Target, an HTH iclR-type domain-containing protein from a Gammaproteobacteria bacterium: MSINEMNKKYNSIEKCLYILSCFSTENSSMSLDEISEKTNFNITTTYRNLQTLIDFGYISRRMDRKYCIGPSFVYLSAVANKDLELSQV

Starting antibody Fv, heavy and light variable domains: VH: EVKLVESGGGLVQPGGSLRLSCATSGFDFSKGDMAWVRQPPGKALEWLAFIMFQSPYSTTDYSASVKGRFTISRDNSQSILYLQMNTLRAEDSATYYCAREEMIRGDLAYWGQGTLVTVSA VL: QVLMTQTPLSLPVSLGDQASISCRSSQSLLLSDGNTYLEWYLQKPGQSPKLLIYKASNRVSGVPDRFSGSGSGTDFTLKISRVEAEDLGVYYCFQGSHLPYTFGGGTKLEIK

Modelled complex:
């Protein structure tokens, strides 16, 4: 599926979720270019969705020009553990 | 149209202070990393300071020549970048430019026309 | 702090000549993202600097193709294939790879 086809198929929420799914313990930080390549979203779309994710604290931008998972997930993990009782792990 | 306009330059005595302002328009200032650059008359450009857009902890950095004496800051609600200059010295005499980093390329794509600061007794 | 050394300091030319300006960094400008944040700026008399080249070799839209940037690691070159009057001024290299960022000392391109 081409970059243009990917951009047309998904709404902004879905694109943000795809961006978040690129991060893992093995690949915890990525540049704008690396995220664009992994998602097949064009650079401008990738940048715009990253800005939204940063606004919500789901992504942080580092001084080395890379992006990583942001601190909002620490809070959301604590909230989820409270209701689902996942804290015994 | 992106515009950057510096102001607040002038004549000041050694040991004095000035605050420079950079009024911006034509882009979303709250999403732009910003810098200050100076140029003494007849001399090379000198990068001075940088401030990231990311709130609440906008990361800053400074050249060694001004660290501890100058403070970069921003007011996103007014779209203004500031440079507080304290303990001014004769070697701080220069034209001061504000500049905006192009976020995708990472270069200083947009510059103001500069404001002159003269530090003299 | 990364030291940026530009040569020559002054480059007298005739119109139509080829010009070549060198920039060396004290440290590699290649980052782990695969990008080299080396830029070239032109400052004409009485004007603010203007970006010509970003990421070592990419021309900004509207910059004539007689300008070319090359190099990697620590050694970089700006070439102008046929100097025109509008190209005269002071050229600066700049590194945006390592904070604090730094400019080179400048090269004045002027008529013989």
């Amino acid at each position: 599926m081409s970059i243009n086809e990917m951009n047309k198929k998904y709404n902004s929420i879905e694109k943000c979720l795809y961006i978040l799914s690129c991060f893992s313990t093995e690949n915890s930080s990525m540049s704008l270019d690396e995220i664009s390549e992994k998602t097949n979203f064009n650079i401008t779309t990738t940048y715009r969705n990253l800005q939204t994710l940063i606004d919500f604290g789901y992504i942080s931008r580092r001084m080395d020009r890379k992006y990583c998972i942001g601190p909002s997930f620490v809070y959301l993990s604590a909230v989820a553990n409270k209701d689902l009782e996942l804290s015994q792990v | 149209e992106v515009k950057l306009v510096e102001s607040g330059g002038g004549l000041v005595q050694p040991g004095g202070s000035l605050r420079l302002s950079c009024a911006t328009s034509g882009f979303d200032f709250s999403k732009g990393d910003m810098a200050w650059v100076r140029q003494p008359p007849g001399k090379a450009l000198e990068w001075l300071a940088f401030i990231m857009f990311q709130s609440p902890y906008s990361t800053t950095d400074y050249s060694a020549s001004v660290k501890g004496r100058f403070t970069i800051s921003r007011d996103n609600s007014q779209s203004i970048l500031y440079l507080q200059m304290n303990t001014l010295r004769a070697e701080d005499s220069a034209t001061y430019y504000c500049a905006r980093e192009e976020m995708i390329r990472g270069d200083l794509a947009y510059w103001g026309q500069g404001t002159l600061v003269t530090v003299s007794a | 702090q990364v030291l940026m050394t530009q040569t020559p300091l002054s480059l007298p030319v005739s119109l139509g000549d080829q010009a070549s300006i060198s920039c060396r960094s004290s440290q590699s400008l290649l980052l782990s993202d695969g990008n080299t944040y080396l830029e070239w700026y032109l400052q004409k008399p009485g004007q603010s600097p203007k970006l010509l080249i970003y990421k070592a070799s990419n021309r900004v839209s509207g910059v004539p193709d007689r300008f070319s940037g090359s190099g990697s690691g620590t050694d970089f070159t700006l070439k102008i294939s046929r100097v025109e009057a509008e190209d005269l001024g002071v050229y600066y290299c700049f590194q945006g790879s390592h904070l604090p960022y730094t400019f080179g000392g400048g090269t004045k391109l002027e008529i013989k």

The site spans target helices bearing Asp33, Tyr47, Gln51 and Asp55, and a strand-and-loop stretch bearing Arg61, Met63 and Arg65. All structures here are computed, so every effect on binding is a prediction, not a measurement.

Residues are numbered sequentially along each chain, and those marked heavy or light belong to the antibody. Each variant is built on and compared with the template, the best design so far.

## Heavy Pro56

What does lysine in place of heavy Pro56 do?

Result: The modelled interaction is essentially unchanged, and the template stays. This CDR-H2 proline has no steady target contact, and lysine only grazes target Ser72. Heavy Gln54 loses its hydrogen bond to the backbone of target Arg61, at little apparent net cost.

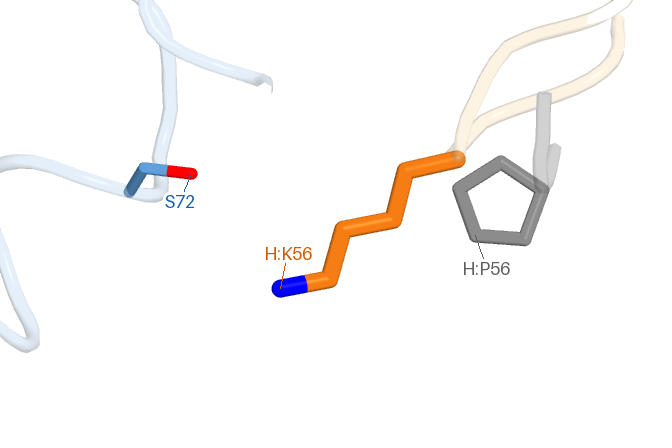
Lysine (orange) in place of heavy Pro56 (gray, overlaid on the new pose), with target Ser72 (blue). Here and below, any dashes link polar atoms that lie close in one sampled model; some don't hold up in repeat predictions, and the text doesn't count them.

## Heavy Lys31

How does histidine in place of heavy Lys31 fare?

Result: The modelled interaction gets stronger, and this variant becomes the template. In CDR-H1, lysine rests against target Gln51 and forms a salt bridge with target Asp55. Histidine packs against both and hydrogen-bonds to Asp55. A compact polar ring may suit this helix surface better than a flexible charged chain.

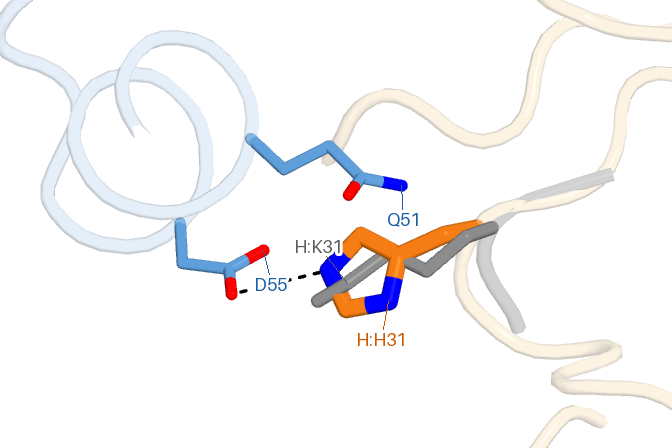
Histidine in place of heavy Lys31, with target Gln51 and Asp55.

## Light Leu99

What follows from proline in place of light Leu99?

Result: The modelled interaction holds about level, so leucine stays. Either nonpolar residue in this CDR-L3 position lies against target Met63, which may explain the tolerance. The backbone hydrogen bond from heavy Gly106 to target Arg65 is lost.

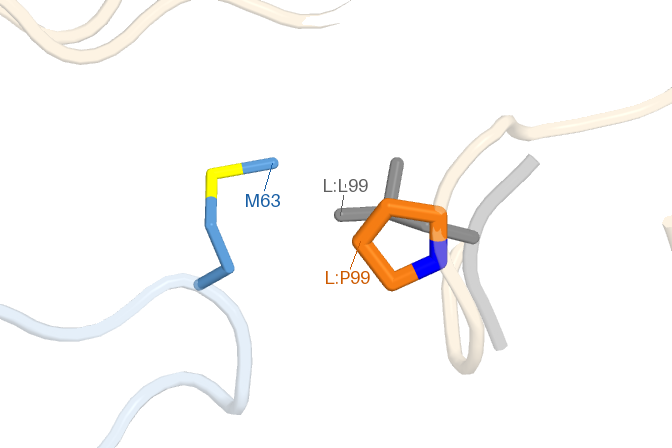
Proline in place of light Leu99, with target Met63.

## Heavy Glu101 and light Leu31

What about leucine in place of heavy Glu101, with glutamine in place of light Leu31?

Result: The pair makes the modelled interaction stronger, and both enter the template. CDR-H3 gives up the glutamate's salt bridge with target Arg65, and leucine makes no steady contact. Neither does light position 31 in CDR-L1, before or after. Heavy Phe53 gains packing against target Arg61, but the contacts do not clearly explain the gain, and neither replacement can be credited alone.

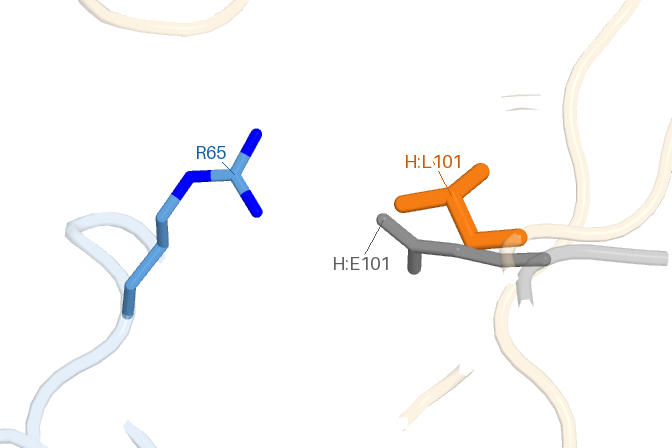
Leucine in place of heavy Glu101, with target Arg65.

## Heavy Phe53

What happens with alanine in place of heavy Phe53?

Result: Little changes in the modelled interaction, and phenylalanine is kept. Its ring in CDR-H2 covers target Ile54 and Arg61, whereas alanine just brushes Arg61. That packing seems to contribute less than its appearance suggests.

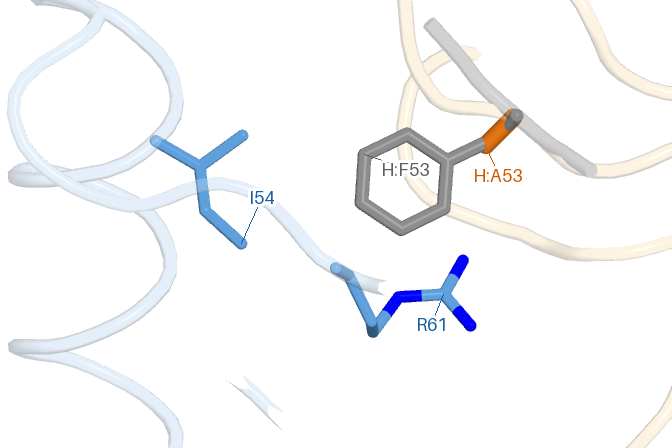
Alanine in place of heavy Phe53, with target Ile54 and Arg61.

## Heavy Phe50 and light Tyr101

How does tryptophan in place of heavy Phe50 combine with leucine in place of light Tyr101?

Result: The modelled interaction gets weaker, and neither is adopted. Tryptophan turns a glancing CDR-H2 contact with target Met63 into packing, but leucine cannot supply the CDR-L3 tyrosine's hydrogen bond to target Arg65. Against target Arg61, heavy Met103 gains contact and heavy Phe53 loses it. The missing hydrogen bond is a plausible cause, though the effects cannot be separated.

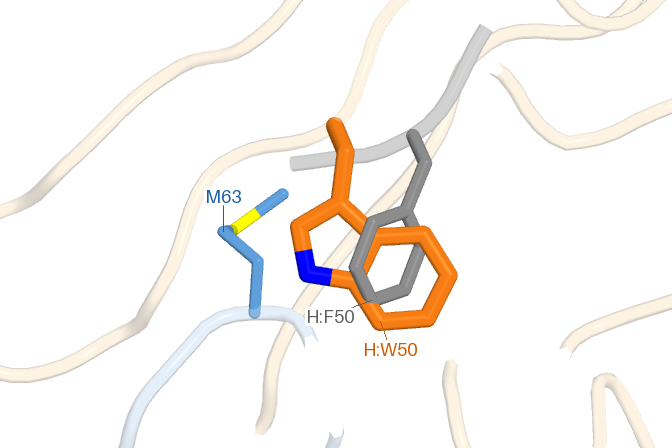
Tryptophan in place of heavy Phe50, with target Met63.

## Heavy Met52

What does valine in place of heavy Met52 change?

Result: The modelled interaction is about the same, so the template stands. From CDR-H2, methionine reaches target Arg61, Arg62 and Met63, while the shorter valine keeps only Met63. Shifts elsewhere may compensate: heavy Phe50 and Leu101 settle against target Arg65 as light Tyr37 leaves it, and light Asp33 gains a hydrogen bond to target Ser31.

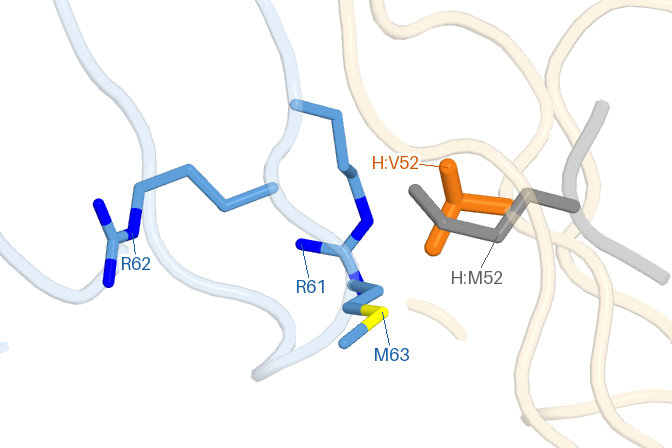
Valine in place of heavy Met52, with target Arg61, Arg62 and Met63.

## Light Tyr37

What comes of phenylalanine in place of light Tyr37?

Result: A stronger modelled interaction makes this the new template. Both rings in CDR-L1 pack against target Arg65, so the hydroxyl appears unnecessary. Removing it may let the loop settle, as light Asp33 gains a hydrogen bond to target Ser31.

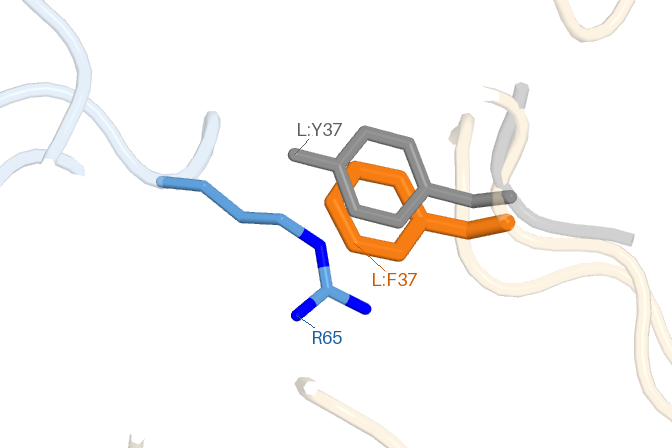
Phenylalanine in place of light Tyr37, with target Arg65.

## Light Asn35

How does phenylalanine in place of light Asn35 perform?

Result: The modelled interaction gets much weaker, and asparagine stays. Its amide in CDR-L1 hydrogen-bonds to target Asp33. The variant cannot be placed reliably, perhaps because a bulky nonpolar ring crowds that carboxylate without offering a hydrogen bond.

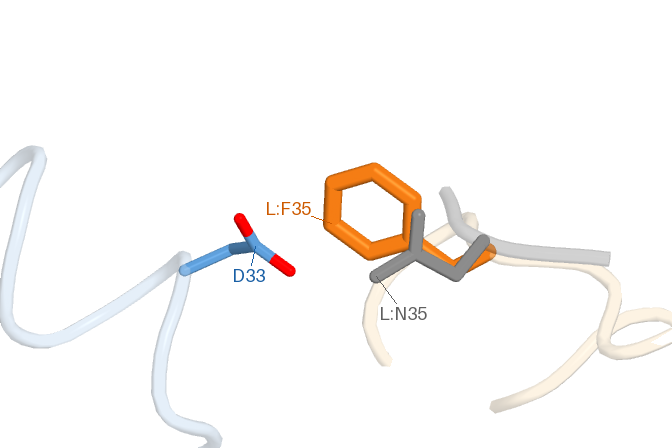
Phenylalanine in place of light Asn35, with target Asp33.

## Heavy Asp33 and Phe50

What about tyrosine in place of heavy Asp33, with arginine in place of heavy Phe50?

Result: Together they leave the modelled interaction far weaker, and both are dropped. In the template, the CDR-H1 aspartate forms a salt bridge with target Arg61, and the phenylalanine grazes target Met63. The variant has no dependable pose. Removing an acid and adding a base probably suits this arginine-rich surface poorly, but this pair cannot apportion the loss.

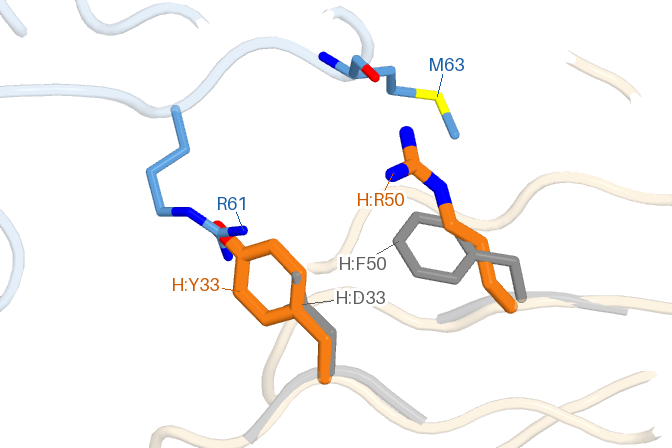
Tyrosine and arginine in place of heavy Asp33 and Phe50, overlaid on the earlier pose, with target Arg61 and Met63.

## Heavy Met103

What is the effect of valine in place of heavy Met103?

Result: The modelled interaction weakens, so methionine remains. Both pack against target Tyr47, but with valine, heavy Ile104 leaves target Leu32 and heavy Gly106 loses its backbone hydrogen bond to target Arg65. The short, branched side chain may alter how CDR-H3 sits.

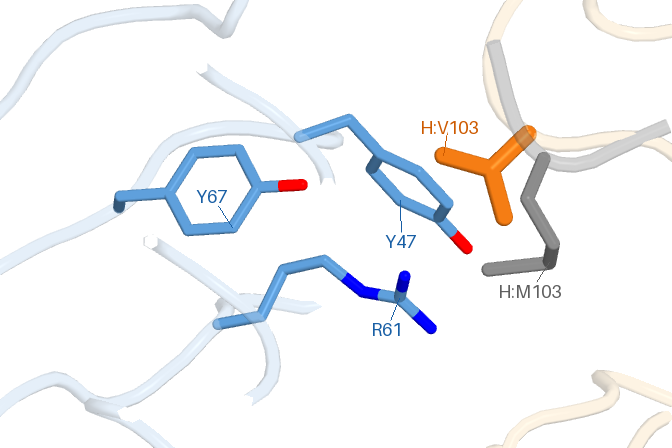
Valine in place of heavy Met103, with target Tyr47, Arg61 and Tyr67.

## Light Phe37

What does lysine in place of light Phe37 bring?

Result: It brings a much weaker modelled interaction and is not kept. Where the ring packs against target Arg65, lysine sets one positive charge beside another, and repulsion is a likely cost. Heavy Met52 also loses contact with target Met63.

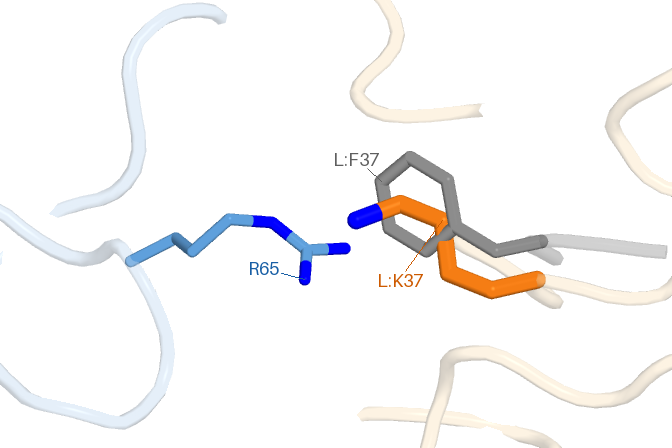
Lysine in place of light Phe37, with target Arg65.

## Heavy Gln54 and light Phe37

How does phenylalanine in place of heavy Gln54 fare alongside aspartate in place of light Phe37?

Result: The modelled interaction gets far weaker, leaving the template as it is. The CDR-H2 glutamine only skims target Ile54, Ile59, Ser60 and Arg61, while light Phe37 packs against target Arg65. Aspartate might be expected to pair with that arginine, yet no trustworthy pose emerges. Losing the light-chain ring, adding heavy-chain bulk, or both could be responsible.

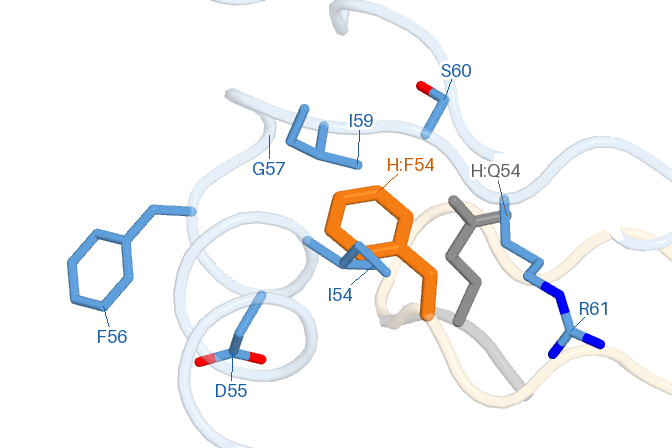
Phenylalanine in place of heavy Gln54, with target Ile54 through Gly57 and Ile59 through Arg61.

## Heavy Asp33

What does tyrosine in place of heavy Asp33 do on its own?

Result: Again the modelled interaction is far weaker, and aspartate stays. With the salt bridge to target Arg61 unavailable, the pose is uncertain. This replacement suffices for a large loss without arginine at heavy position 50, though either lost charge or added bulk could explain it.

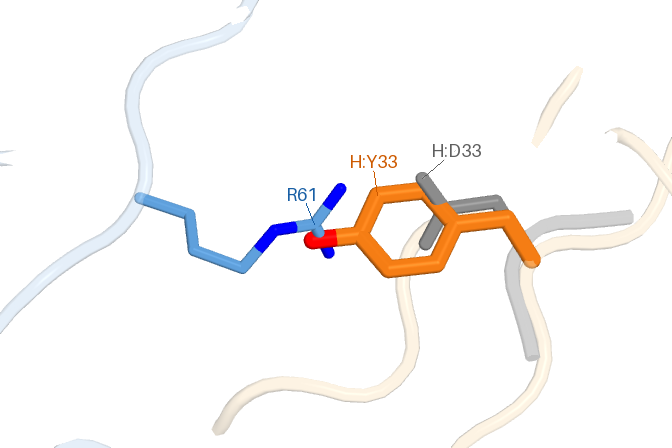
Tyrosine in place of heavy Asp33, overlaid on the earlier pose, with target Arg61.

## Light Asp33

What happens with glycine in place of light Asp33?

Result: The modelled interaction weakens sharply, and the variant is set aside. This CDR-L1 aspartate hydrogen-bonds to target Ser31 and packs against it and Glu34, despite the like charge of target Asp33 nearby. Glycine hardly reaches Ser31 or Glu34, and heavy Phe53 slips off target Arg61. Lost contacts and a looser loop probably outweigh any relief from repulsion.

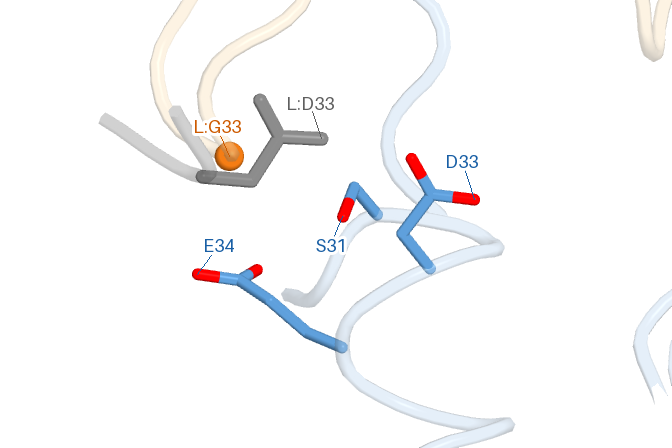
Glycine in place of light Asp33, with target Ser31, Asp33 and Glu34.

## Heavy Asp33 revisited

How does serine in place of heavy Asp33 compare?

Result: The modelled interaction becomes much weaker, so the template is retained. Serine cannot form the salt bridge with target Arg61, and the pose is unreliable. Since a small neutral residue fares poorly just as a large one does, the negative charge is probably what matters.

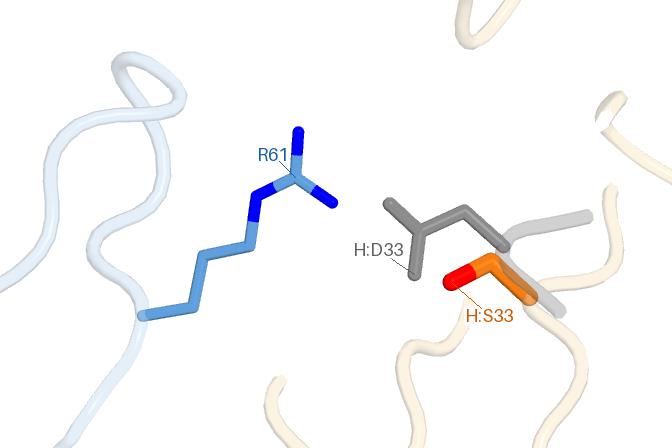
Serine in place of heavy Asp33, with target Arg61.

## Heavy Met103 revisited

What follows from phenylalanine in place of heavy Met103?

Result: The modelled interaction gets far weaker, and methionine is kept. The ring retains target Tyr47 and also reaches target Arg61, Arg65 and Tyr67. However, heavy Gly106 loses its hydrogen bond to Arg65, and light Lys55 its salt bridge with target Asp33. As with valine, a less flexible side chain may displace neighbouring contacts.

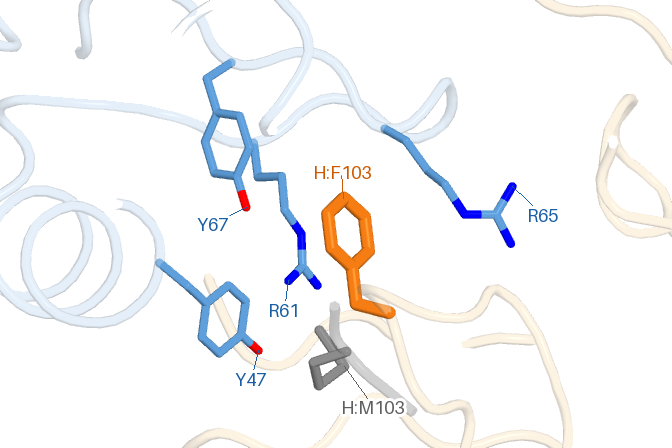
Phenylalanine in place of heavy Met103, with target Tyr47, Arg61, Arg65 and Tyr67.

## The final design

The best design carries heavy His31 and Leu101 with light Gln31 and Phe37. Its modelled interaction is far stronger than that of the starting antibody, and confidence in its predicted interface is moderate.

Final sequences: VH: EVKLVESGGGLVQPGGSLRLSCATSGFDFSHGDMAWVRQPPGKALEWLAFIMFQSPYSTTDYSASVKGRFTISRDNSQSILYLQMNTLRAEDSATYYCARLEMIRGDLAYWGQGTLVTVSA VL: QVLMTQTPLSLPVSLGDQASISCRSSQSLLQSDGNTFLEWYLQKPGQSPKLLIYKASNRVSGVPDRFSGSGSGTDFTLKISRVEAEDLGVYYCFQGSHLPYTFGGGTKLEIK

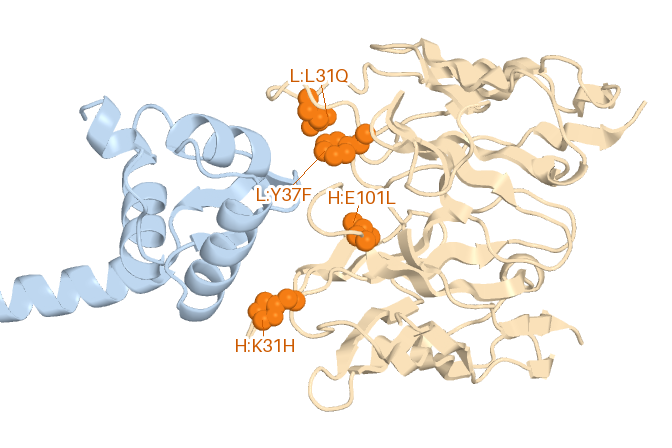
The final complex, with the target pale blue, the antibody pale orange and side chains that differ from the start as orange spheres.

## What this target wants

The predictions favor different partners for two target arginines. Arg61 wants a negative charge, supplied by heavy Asp33. Arg65 suits an aromatic ring at light position 37, preferably phenylalanine, with hydrogen bonds from light Tyr101 and the backbones of light Gly96 and heavy Gly106.

Around target Ser31 and Asp33, they favor polar side chains: light Asp33 and Asn35, with light Lys55 supplying a salt bridge. Histidine at heavy position 31 suits target Gln51 and Asp55. Flexible heavy Met103 suits target Tyr47, beside heavy Ile104, which also covers target Leu32 and Ile43. Heavy positions 52, 53 and 56 and light position 99 tolerate the replacements tried.

The predictions argue against tyrosine or serine at heavy 33, positive charge at light 37, a nonpolar ring at light 35, glycine at light 33, and valine or phenylalanine at heavy 103. Extra packing is not expected to help when it costs the surrounding polar contacts.